Antibody substitutions against a DUF1330 protein

The target is a DUF1330 domain-containing protein from Alphaproteobacteria.

Target sequence: MPKGYIIGHLNIQNMEAFRVGYASKVGDLVSEVGGKFLVRGGNVAYREGDKADLDVVAEFPDIGTAEAFLASDSYKAIEPARKENTTGLFKLVEGV

Starting antibody Fv, with the heavy and light chains each numbered sequentially: VH: EVQLVESGGGLIQPGGSLRLSCVVSGFTVSSDIMSWIRQAPGKGLEWVSVIYGSGNTHYADSVKGRFTISRDSSQNTLYLQMNSLRAEDTAVYYCARRLDGTVAWGQGTLVTVSS VL: DIQMTQSPSPLSASVGDRVTITCQASQDIMIILNWYQQKPGKAPKLLIHDATSLQAGVPSRFSGSGSGTDFTFTISSLQPEDIATYYCQQRFENPKTFGGGTKVEIK

The predicted pose of the binder on its target:
């Protein structure tokens, strides 16, 4: 089964609100459903195009698991802290 | 009031097995993130294992393949099955409940692995 | 695995002194770090979660600061009951590793 990937390139407008309300909590929620972060704020070694404050790649067992995660009550409880305090790209992508 | 009470520790020979129990109250064992942490005598804290509400588990490399974390919601109890025990597994074993960033600890149970 | 390096260890200080303990992560862990106090013969007790957030009932002389890789735990005025070993722990990724601990003693 192809893996599912949440890929984010975020600019953070309110760092404290984002960190307390979302970033400190999302790791366990991803692990809860069998996912893991492959990239979570790592150093950027090469860039073309616009800069982002935070780059993330979260891998899930399949795209259905990732879809269910994003729809879950647990994720929805913290989702506003991401949406209200960041801009940029946030998408769910199926792997090879 | 949240309480966590470990039991099942004792003296065991190398290669032996033990099952630790952690009876919890004030919350449901399956609703929160549950962990085992250990501390060898006179040494620091070492993270051992975690079980998430979904049942997904993770282990420290030092115990992977030998230890199994599990739970029984009907008994409101967390378990650690320890197989192929080694002298370096000698420690006080704590169970811990994590909710968001907060953590509650039990008082620990001593496991001694000695010939 | 993320390595957590604590210093100093051990530490001796007088009652009333300002005590500072540092914890350095081998990679950026944002603010996802806890501080624990462990008194001899007792289970650890959470003092601070998410780098700066004091647990209810924890005296205000305890504080935490930092983000990224460098974190600081401070006791503003050391009291006799603060004799303990202090640990940091990252919660950024599994395994949720601890620092080596800092034993605080009264001179």
């Amino acid at each position: 089964m192809p893996k599912g990937y949440i890929i984010g390139h975020l600019n953070i407008q309110n760092m404290e609100a984002f960190r307390v309300g979302y970033a400190s909590k999302v790791g366990d929620l991803v692990s809860e459903v069998g996912g893991k972060f492959l990239v979570r704020g790592g150093n950027v070694a090469y860039r073309e195009g616009d800069k982002a404050d935070l780059d993330v790649v979260a891998e899930f067992p399949d795209i259905g698991t990732a879809e269910a995660f994003l729809a879950s009550d647990s994720y929805k409880a913290i989702e506003p802290a991401r949406k209200e305090n960041t801009t940029g790209l946030f998408k769910l992508v199926e792997g090879v | 009031e949240v309480q966590l009470v470990e039991s099942g520790g004792g003296l065991i020979q190398p290669g032996g097995s033990l099952r630790l129990s952690c009876v919890v109250s004030g919350f449901t064992v399956s609703s929160d993130i549950m962990s085992w942490i250990r501390q060898a005598p006179g040494k620091g804290l070492e993270w051992v294992s975690v079980i998430y509400g979904s049942g997904n588990t993770h282990y420290a490399d030092s115990v992977k393949g030998r230890f199994t974390i599990s739970r029984d919601s009907s008994q409101n109890t967390l378990y650690l099955q320890m197989n192929s025990l080694r002298a370096e597994d000698t420690a006080v074993y704590y169970c811990a409940r994590r909710l968001d960033g907060t953590v509650a600890w039990g008082q620990g149970t001593l496991v001694t692995v000695s010939s | 695995d993320i390595q957590m390096t604590q210093s100093p260890s051990p530490l001796s200080a007088s009652v009333g002194d300002r005590v500072t303990i540092t914890c350095q992560a081998s990679q950026d862990i944002m603010i996802i770090l806890n501080w624990y106090q462990q008194k001899p013969g007792k289970a650890p007790k959470l003092l601070i979660h998410d780098a700066t957030s004091l647990q209810a009932g924890v005296p205000s002389r305890f504080s935490g600061s930092g983000s990224g890789t460098d974190f600081t735990f401070t006791i503003s005025s050391l009291q006799p009951e603060d004799i303990a070993t202090y640990y940091c722990q990252q919660r950024f990724e599994n395994p949720k590793t601890f620092g080596g601990g800092t034993k605080v003693e009264i001179k």

Every structure and every effect on binding described here comes from computation, not from an experiment.

True or false: light F92K, in CDR-L3, would boost the antibody's predicted affinity for the target.

Result: False; predicted affinity falls sharply. Light F92 rests against R40 on a target strand and hydrogen bonds to it through its own backbone. Lysine keeps these contacts, but it puts a positive charge beside an arginine where there was an aromatic ring, which may explain the loss. The starting design remains the template, the best design so far, from which each mutant is made.

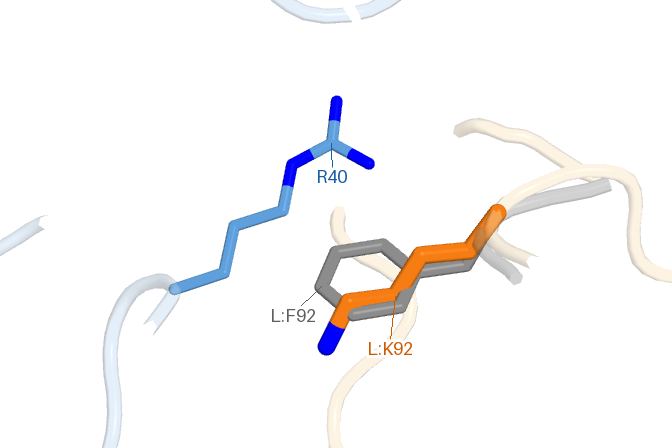
Light F92K beside target R40, with the old side chain in gray, the new one in orange and the target in blue. The close-ups each come from a single predicted structure, whose polar contacts are dashed; a bond that most other predictions lack is treated as absent in the text.

What would you expect heavy Y52N, in CDR-H2, together with light F92Y to do to the strength of binding?

Result: Probably weaken it a great deal. In the template, heavy Y52 hydrogen bonds to target D28 and lies along target helix residues D28, S31 and E32. The mutant cannot be placed reliably on the target, so its contacts are unknown. A short asparagine is unlikely to cover as much of the helix, but neither substitution can be blamed alone.

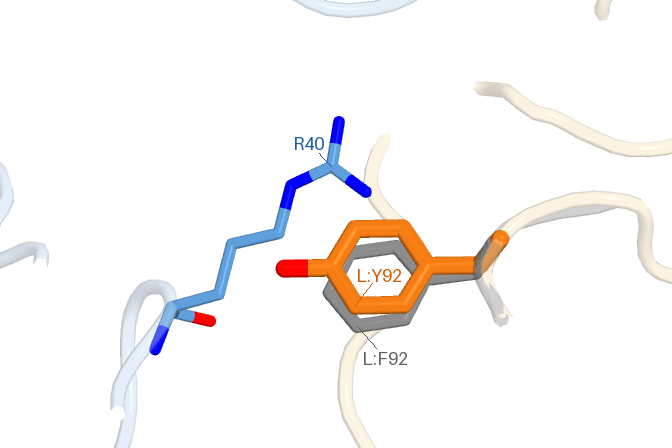
Light F92Y near target R40, with the mutant overlaid on the template's pose.

If heavy I33V and light I32L, in CDR-H1 and CDR-L1, were the only differences from the template, would binding remain the same?

Result: No, it is predicted to decrease. Heavy I33 leans on target D28, whereas the shorter valine finds no lasting contact. Light residue 32 meets target S24 as either isoleucine or leucine. Lost reach on the heavy chain is a plausible cause, though leucine's different branching could also matter.

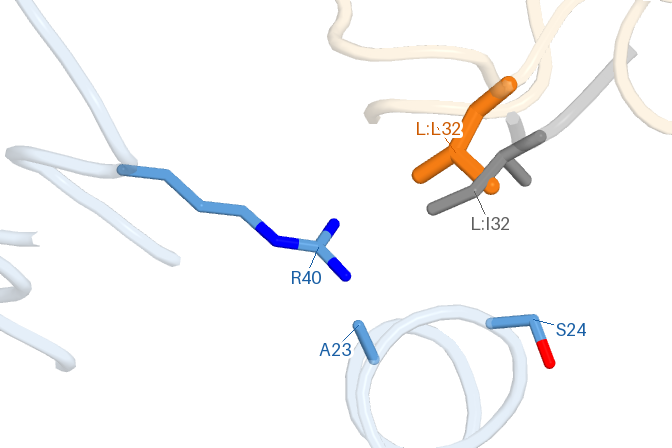
Light I32L with target A23, S24 and R40.

Judge the heavy G53R mutant, in CDR-H2: does binding to the target drop?

Result: No, predicted binding climbs. Glycine offers only a backbone hydrogen bond to target E32. Arginine preserves that bond, lays its long side chain against the glutamate and forms a salt bridge with it. Giving this acidic residue a positive partner is the likely source of the gain. Heavy G53R joins the template.

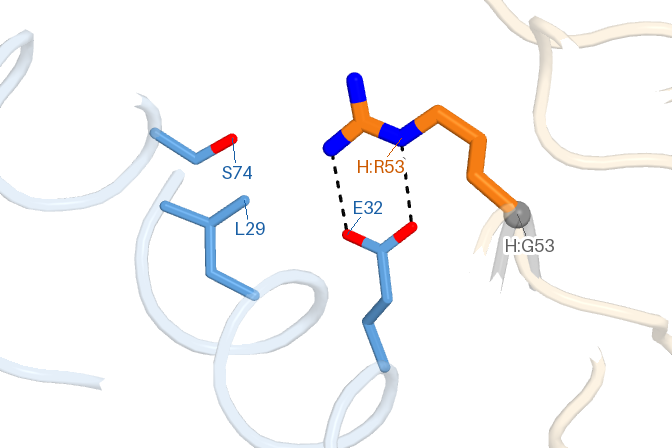
Heavy G53R with target L29, E32 and S74.

What is the effect of heavy I33Y on binding?

Result: Positive, by prediction. Like isoleucine, the tyrosine sits against target D28, but it also reaches target E32 with a hydrogen bond. A larger side chain with a polar tip seems to suit this acidic helix, where it can span residues a turn apart. Heavy I33Y is carried forward, and in this mutant heavy R53 also gains a hydrogen bond to target S74.

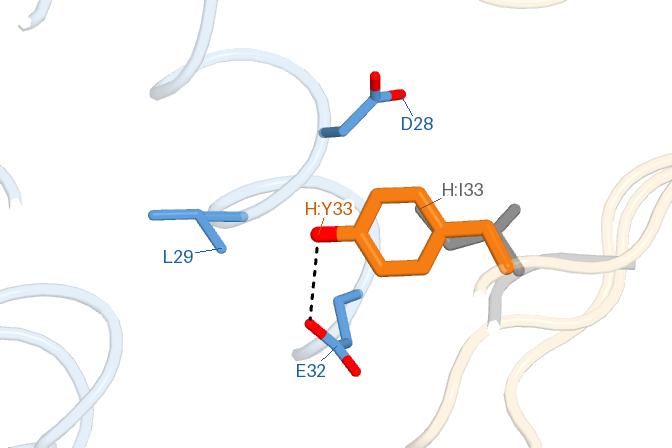
Heavy I33Y with target D28, L29 and E32.

Is light M30L, in CDR-L1, an upgrade over the template?

Result: No, it is a downgrade in modelled binding. Light M30 makes a hydrophobic contact with L54 on a target strand. Leucine loses that contact and only grazes target A23. Both side chains are nonpolar, so the difference probably lies in methionine's longer, more flexible reach.

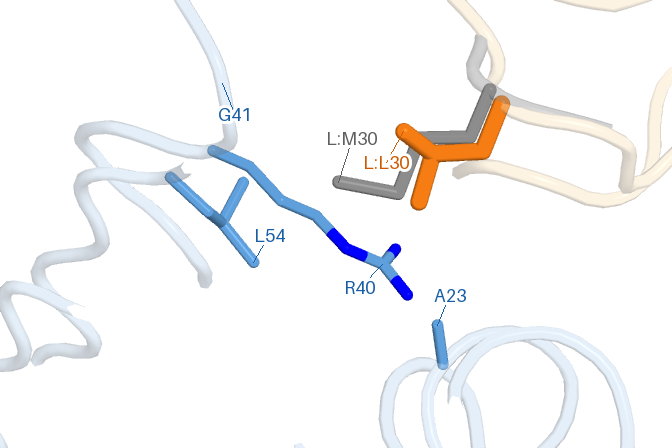
Light M30L with target A23, R40 and L54.

True or false: light I32V would raise affinity for the target.

Result: False; computed affinity goes down. Isoleucine and valine both sit against target S24, so the contacts do not explain the drop. Valine is one carbon smaller and may simply fill the space less well.

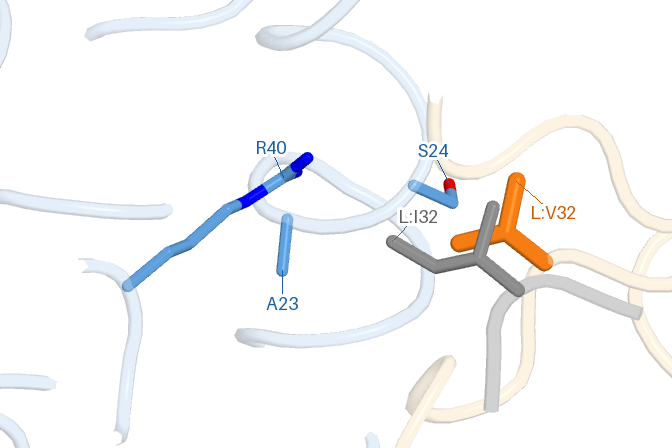
Light I32V with target A23, S24 and R40.

What, if anything, would you expect heavy R98Y, in CDR-H3, to do to the strength of binding?

Result: Probably nothing; the prediction is about level. Heavy R98 forms a salt bridge with target D28, which tyrosine merely brushes. That bridge appears dispensable, perhaps because light K96 also pairs with the same aspartate. With no gain to adopt, the template keeps its arginine.

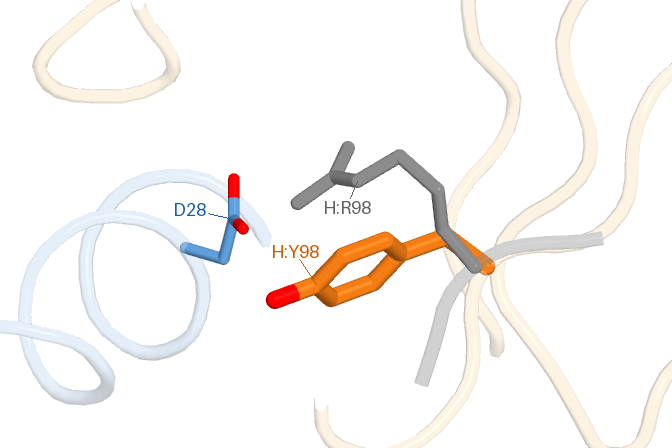
Heavy R98Y with target D28.

If heavy Y52F were the only difference from the template, would binding remain the same?

Result: No, it is expected to decrease. Phenylalanine still lies against target S31 and E32, but without the hydroxyl it loses the hydrogen bond and the packing with target D28. This suggests that the tyrosine's polar tip matters. Contacts to one target residue need not be equally valuable, since the salt bridge from heavy R98 could go at little cost.

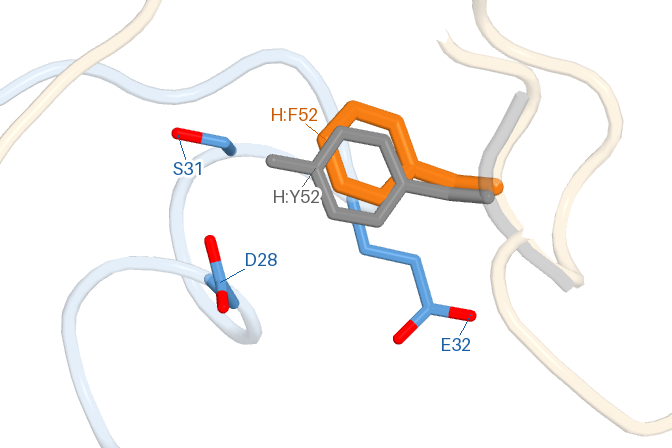
Heavy Y52F with target D28, S31 and E32.

Judge the light D50Q mutant, in CDR-L2: does binding drop?

Result: Yes, modelled binding drops. Light D50 hardly reaches target S24. Glutamine presses against target V20 and S24, hydrogen bonding to the valine's backbone and to the serine. Meanwhile, light R91 loses its hydrogen bond to the backbone of target S24. The longer side chain may disturb its neighbors, or the lost negative charge may matter. The new contacts bring no net benefit, and the aspartate stays.

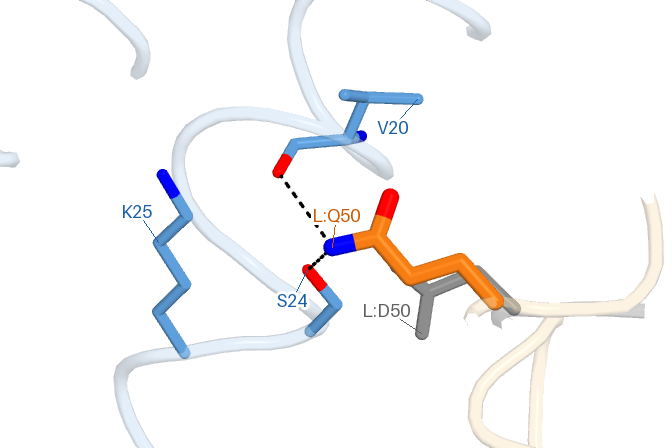
Light D50Q with target V20, S24 and K25.

What is the effect of heavy Y33N on binding?

Result: Negative, according to the prediction. The tyrosine's packing against target D28 and hydrogen bond to target E32 disappear, and asparagine makes no stable contact in their place. Heavy R53 also loses its backbone hydrogen bond to target E32. Like valine earlier, asparagine seems too short for this position, even though it is polar.

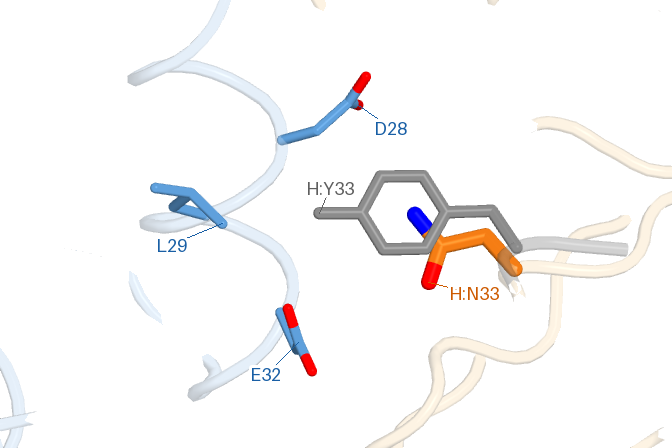
Heavy Y33N with target D28, L29 and E32.

Is heavy S54T, in CDR-H2, combined with light I31G, in CDR-L1, an upgrade over the template?

Result: Yes, it is a predicted upgrade. Threonine keeps the serine's packing against target E32 and its hydrogen bond to that residue's backbone, though the bond from its own backbone is lost. Glycine gives up most of the isoleucine's contact with R19 on a target helix. That arginine now hydrogen bonds to light T52 and the backbone of light D50, while light I32 gains contact with target A23.

Removing a bulky side chain may let the light chain settle closer, but neither substitution is tested alone, so the credit cannot be divided. Light R91 again loses its bond to the backbone of target S24, so that loss need not spoil a mutant. Both substitutions enter the template.

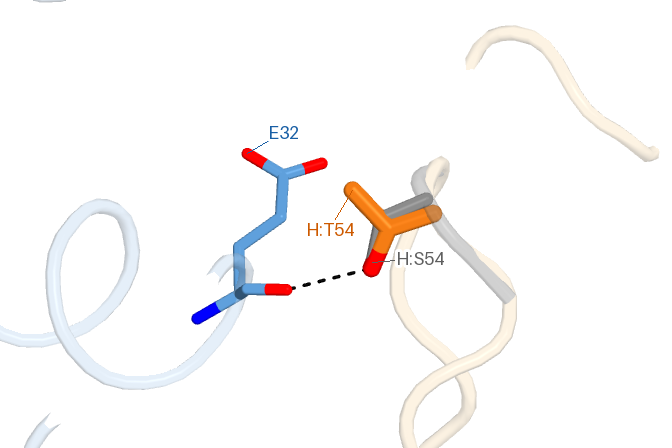
Heavy S54T with target E32.

True or false: light I32S would boost the antibody's affinity.

Result: False; predicted affinity goes down steeply. Light I32 now covers target A23 and S24. Serine stays against target S24 and hydrogen bonds to its backbone, but leaves target A23, which light M30 now touches. The bond from light T52 to target R19 is lost too. Together with the valine mutant, this suggests a need for nonpolar bulk that a new hydrogen bond cannot replace.

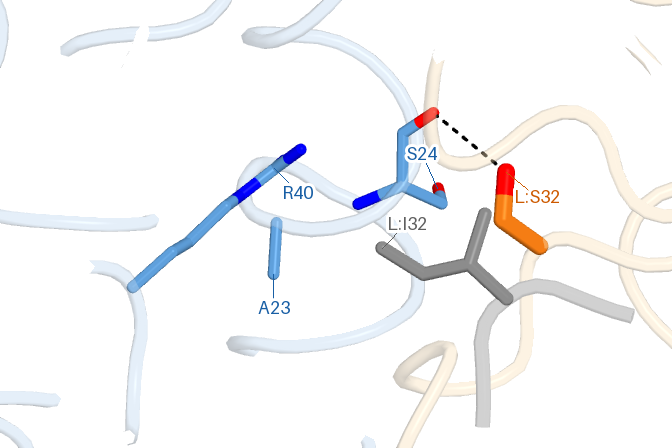
Light I32S with target A23, S24 and R40.

How would you expect heavy N56V, in CDR-H2, to change the strength of binding?

Result: Probably hardly at all. Heavy N56 hydrogen bonds to the backbone of target E32, while valine nestles against that residue instead. The polar and nonpolar contacts appear to be worth about the same in the model. The template retains asparagine.

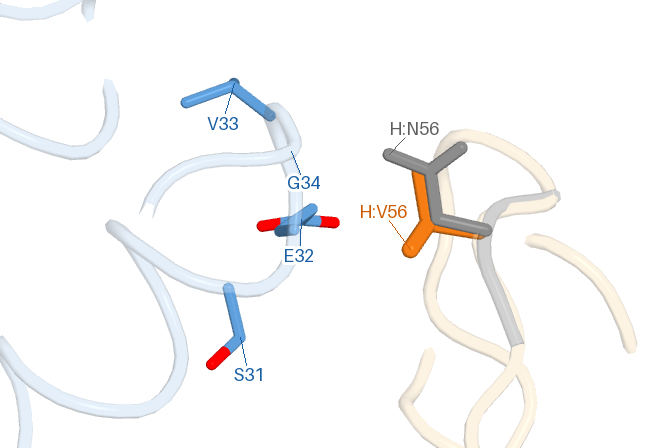
Heavy N56V with target S31, E32, V33 and G34.

If light F92Y and light E93L, both in CDR-L3, were the only differences from the template, would binding remain the same?

Result: No, computed binding decreases. Tyrosine preserves phenylalanine's contacts with target R40 and adds a hydrogen bond to that residue's backbone. Leucine also settles against target R40, where light E93 had no consistent contact. Elsewhere, light T52 loses its bond to target R19. That loss, or the removal of a negative charge near an arginine, might outweigh the additions, but the two substitutions cannot be judged separately.

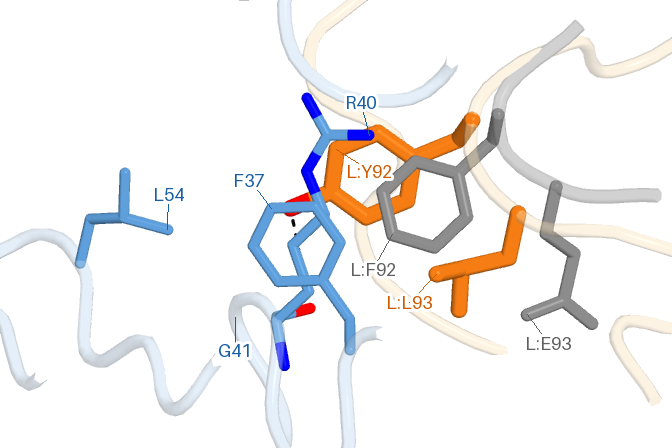
Light F92Y and light E93L with target F37, R40, G41 and L54.

Judge the light T52R mutant, in CDR-L2: does binding to the target drop?

Result: No, predicted binding holds roughly steady. Threonine hydrogen bonds to target R19. Arginine instead lies against target E16 and forms a salt bridge with it, while bringing its positive charge close to target R19. The attraction plausibly offsets the repulsion and the lost bond, and the substitution is not adopted.

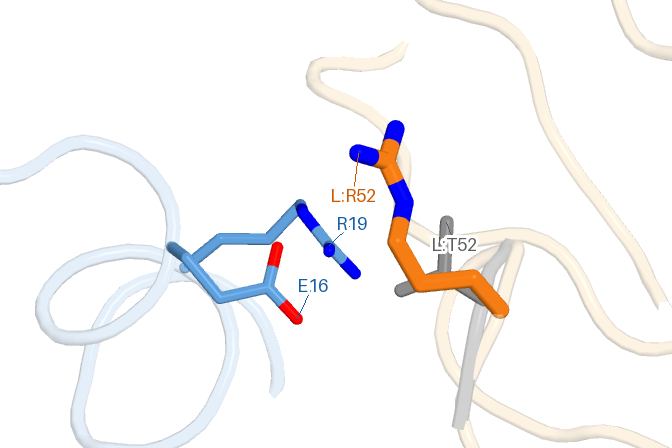
Light T52R with target E16 and R19.

The best design overall carries heavy I33Y, heavy G53R, heavy S54T and light I31G. It is predicted to bind far better than the starting antibody, and its interface is modelled with confidence.

Final sequence: VH: EVQLVESGGGLIQPGGSLRLSCVVSGFTVSSDYMSWIRQAPGKGLEWVSVIYRTGNTHYADSVKGRFTISRDSSQNTLYLQMNSLRAEDTAVYYCARRLDGTVAWGQGTLVTVSS VL: DIQMTQSPSPLSASVGDRVTITCQASQDIMGILNWYQQKPGKAPKLLIHDATSLQAGVPSRFSGSGSGTDFTFTISSLQPEDIATYYCQQRFENPKTFGGGTKVEIK

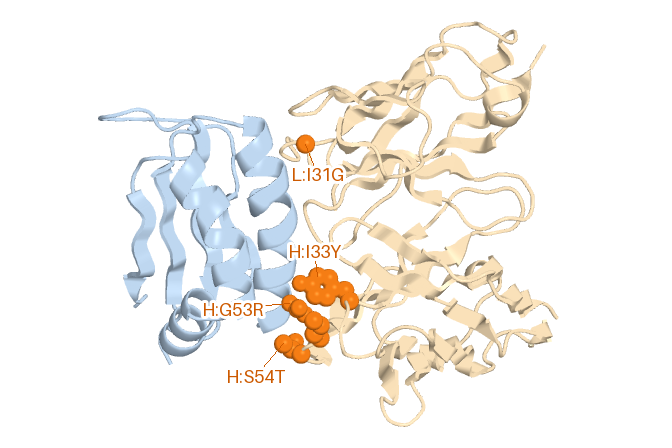
The whole final complex, with the target in pale blue, the antibody in pale orange and the side chains that differ from the start as orange spheres.

The predictions favor a binder that meets the acidic helix around target D28 and E32 with long side chains that both pack and make polar bonds. Heavy 53 does well as arginine, pairing with target E32, and heavy 52 as tyrosine, with its hydroxyl on target D28. Heavy 33 also prefers tyrosine, which in the final model rests against both acids without the earlier hydrogen bond, so its size may be what counts most. Light R91 and K96 supply salt bridges to target D28, while heavy 56 and heavy 98 tolerate the replacements tried.

On the light chain, the predictions favor well-fitted nonpolar side chains: methionine at 30 to reach target L54, isoleucine at 32 over target A23 and S24, and phenylalanine at 92 against target R40. Glycine at light 31 is favored in combination with threonine at heavy 54, in a design where CDR-L2 holds target R19. The predictions argue against shortening heavy 33 or light 32, removing the hydroxyl of heavy Y52 and placing lysine beside target R40. They also caution against adding contacts for their own sake, as light D50Q and the light F92Y and E93L pair gain contacts yet fare worse.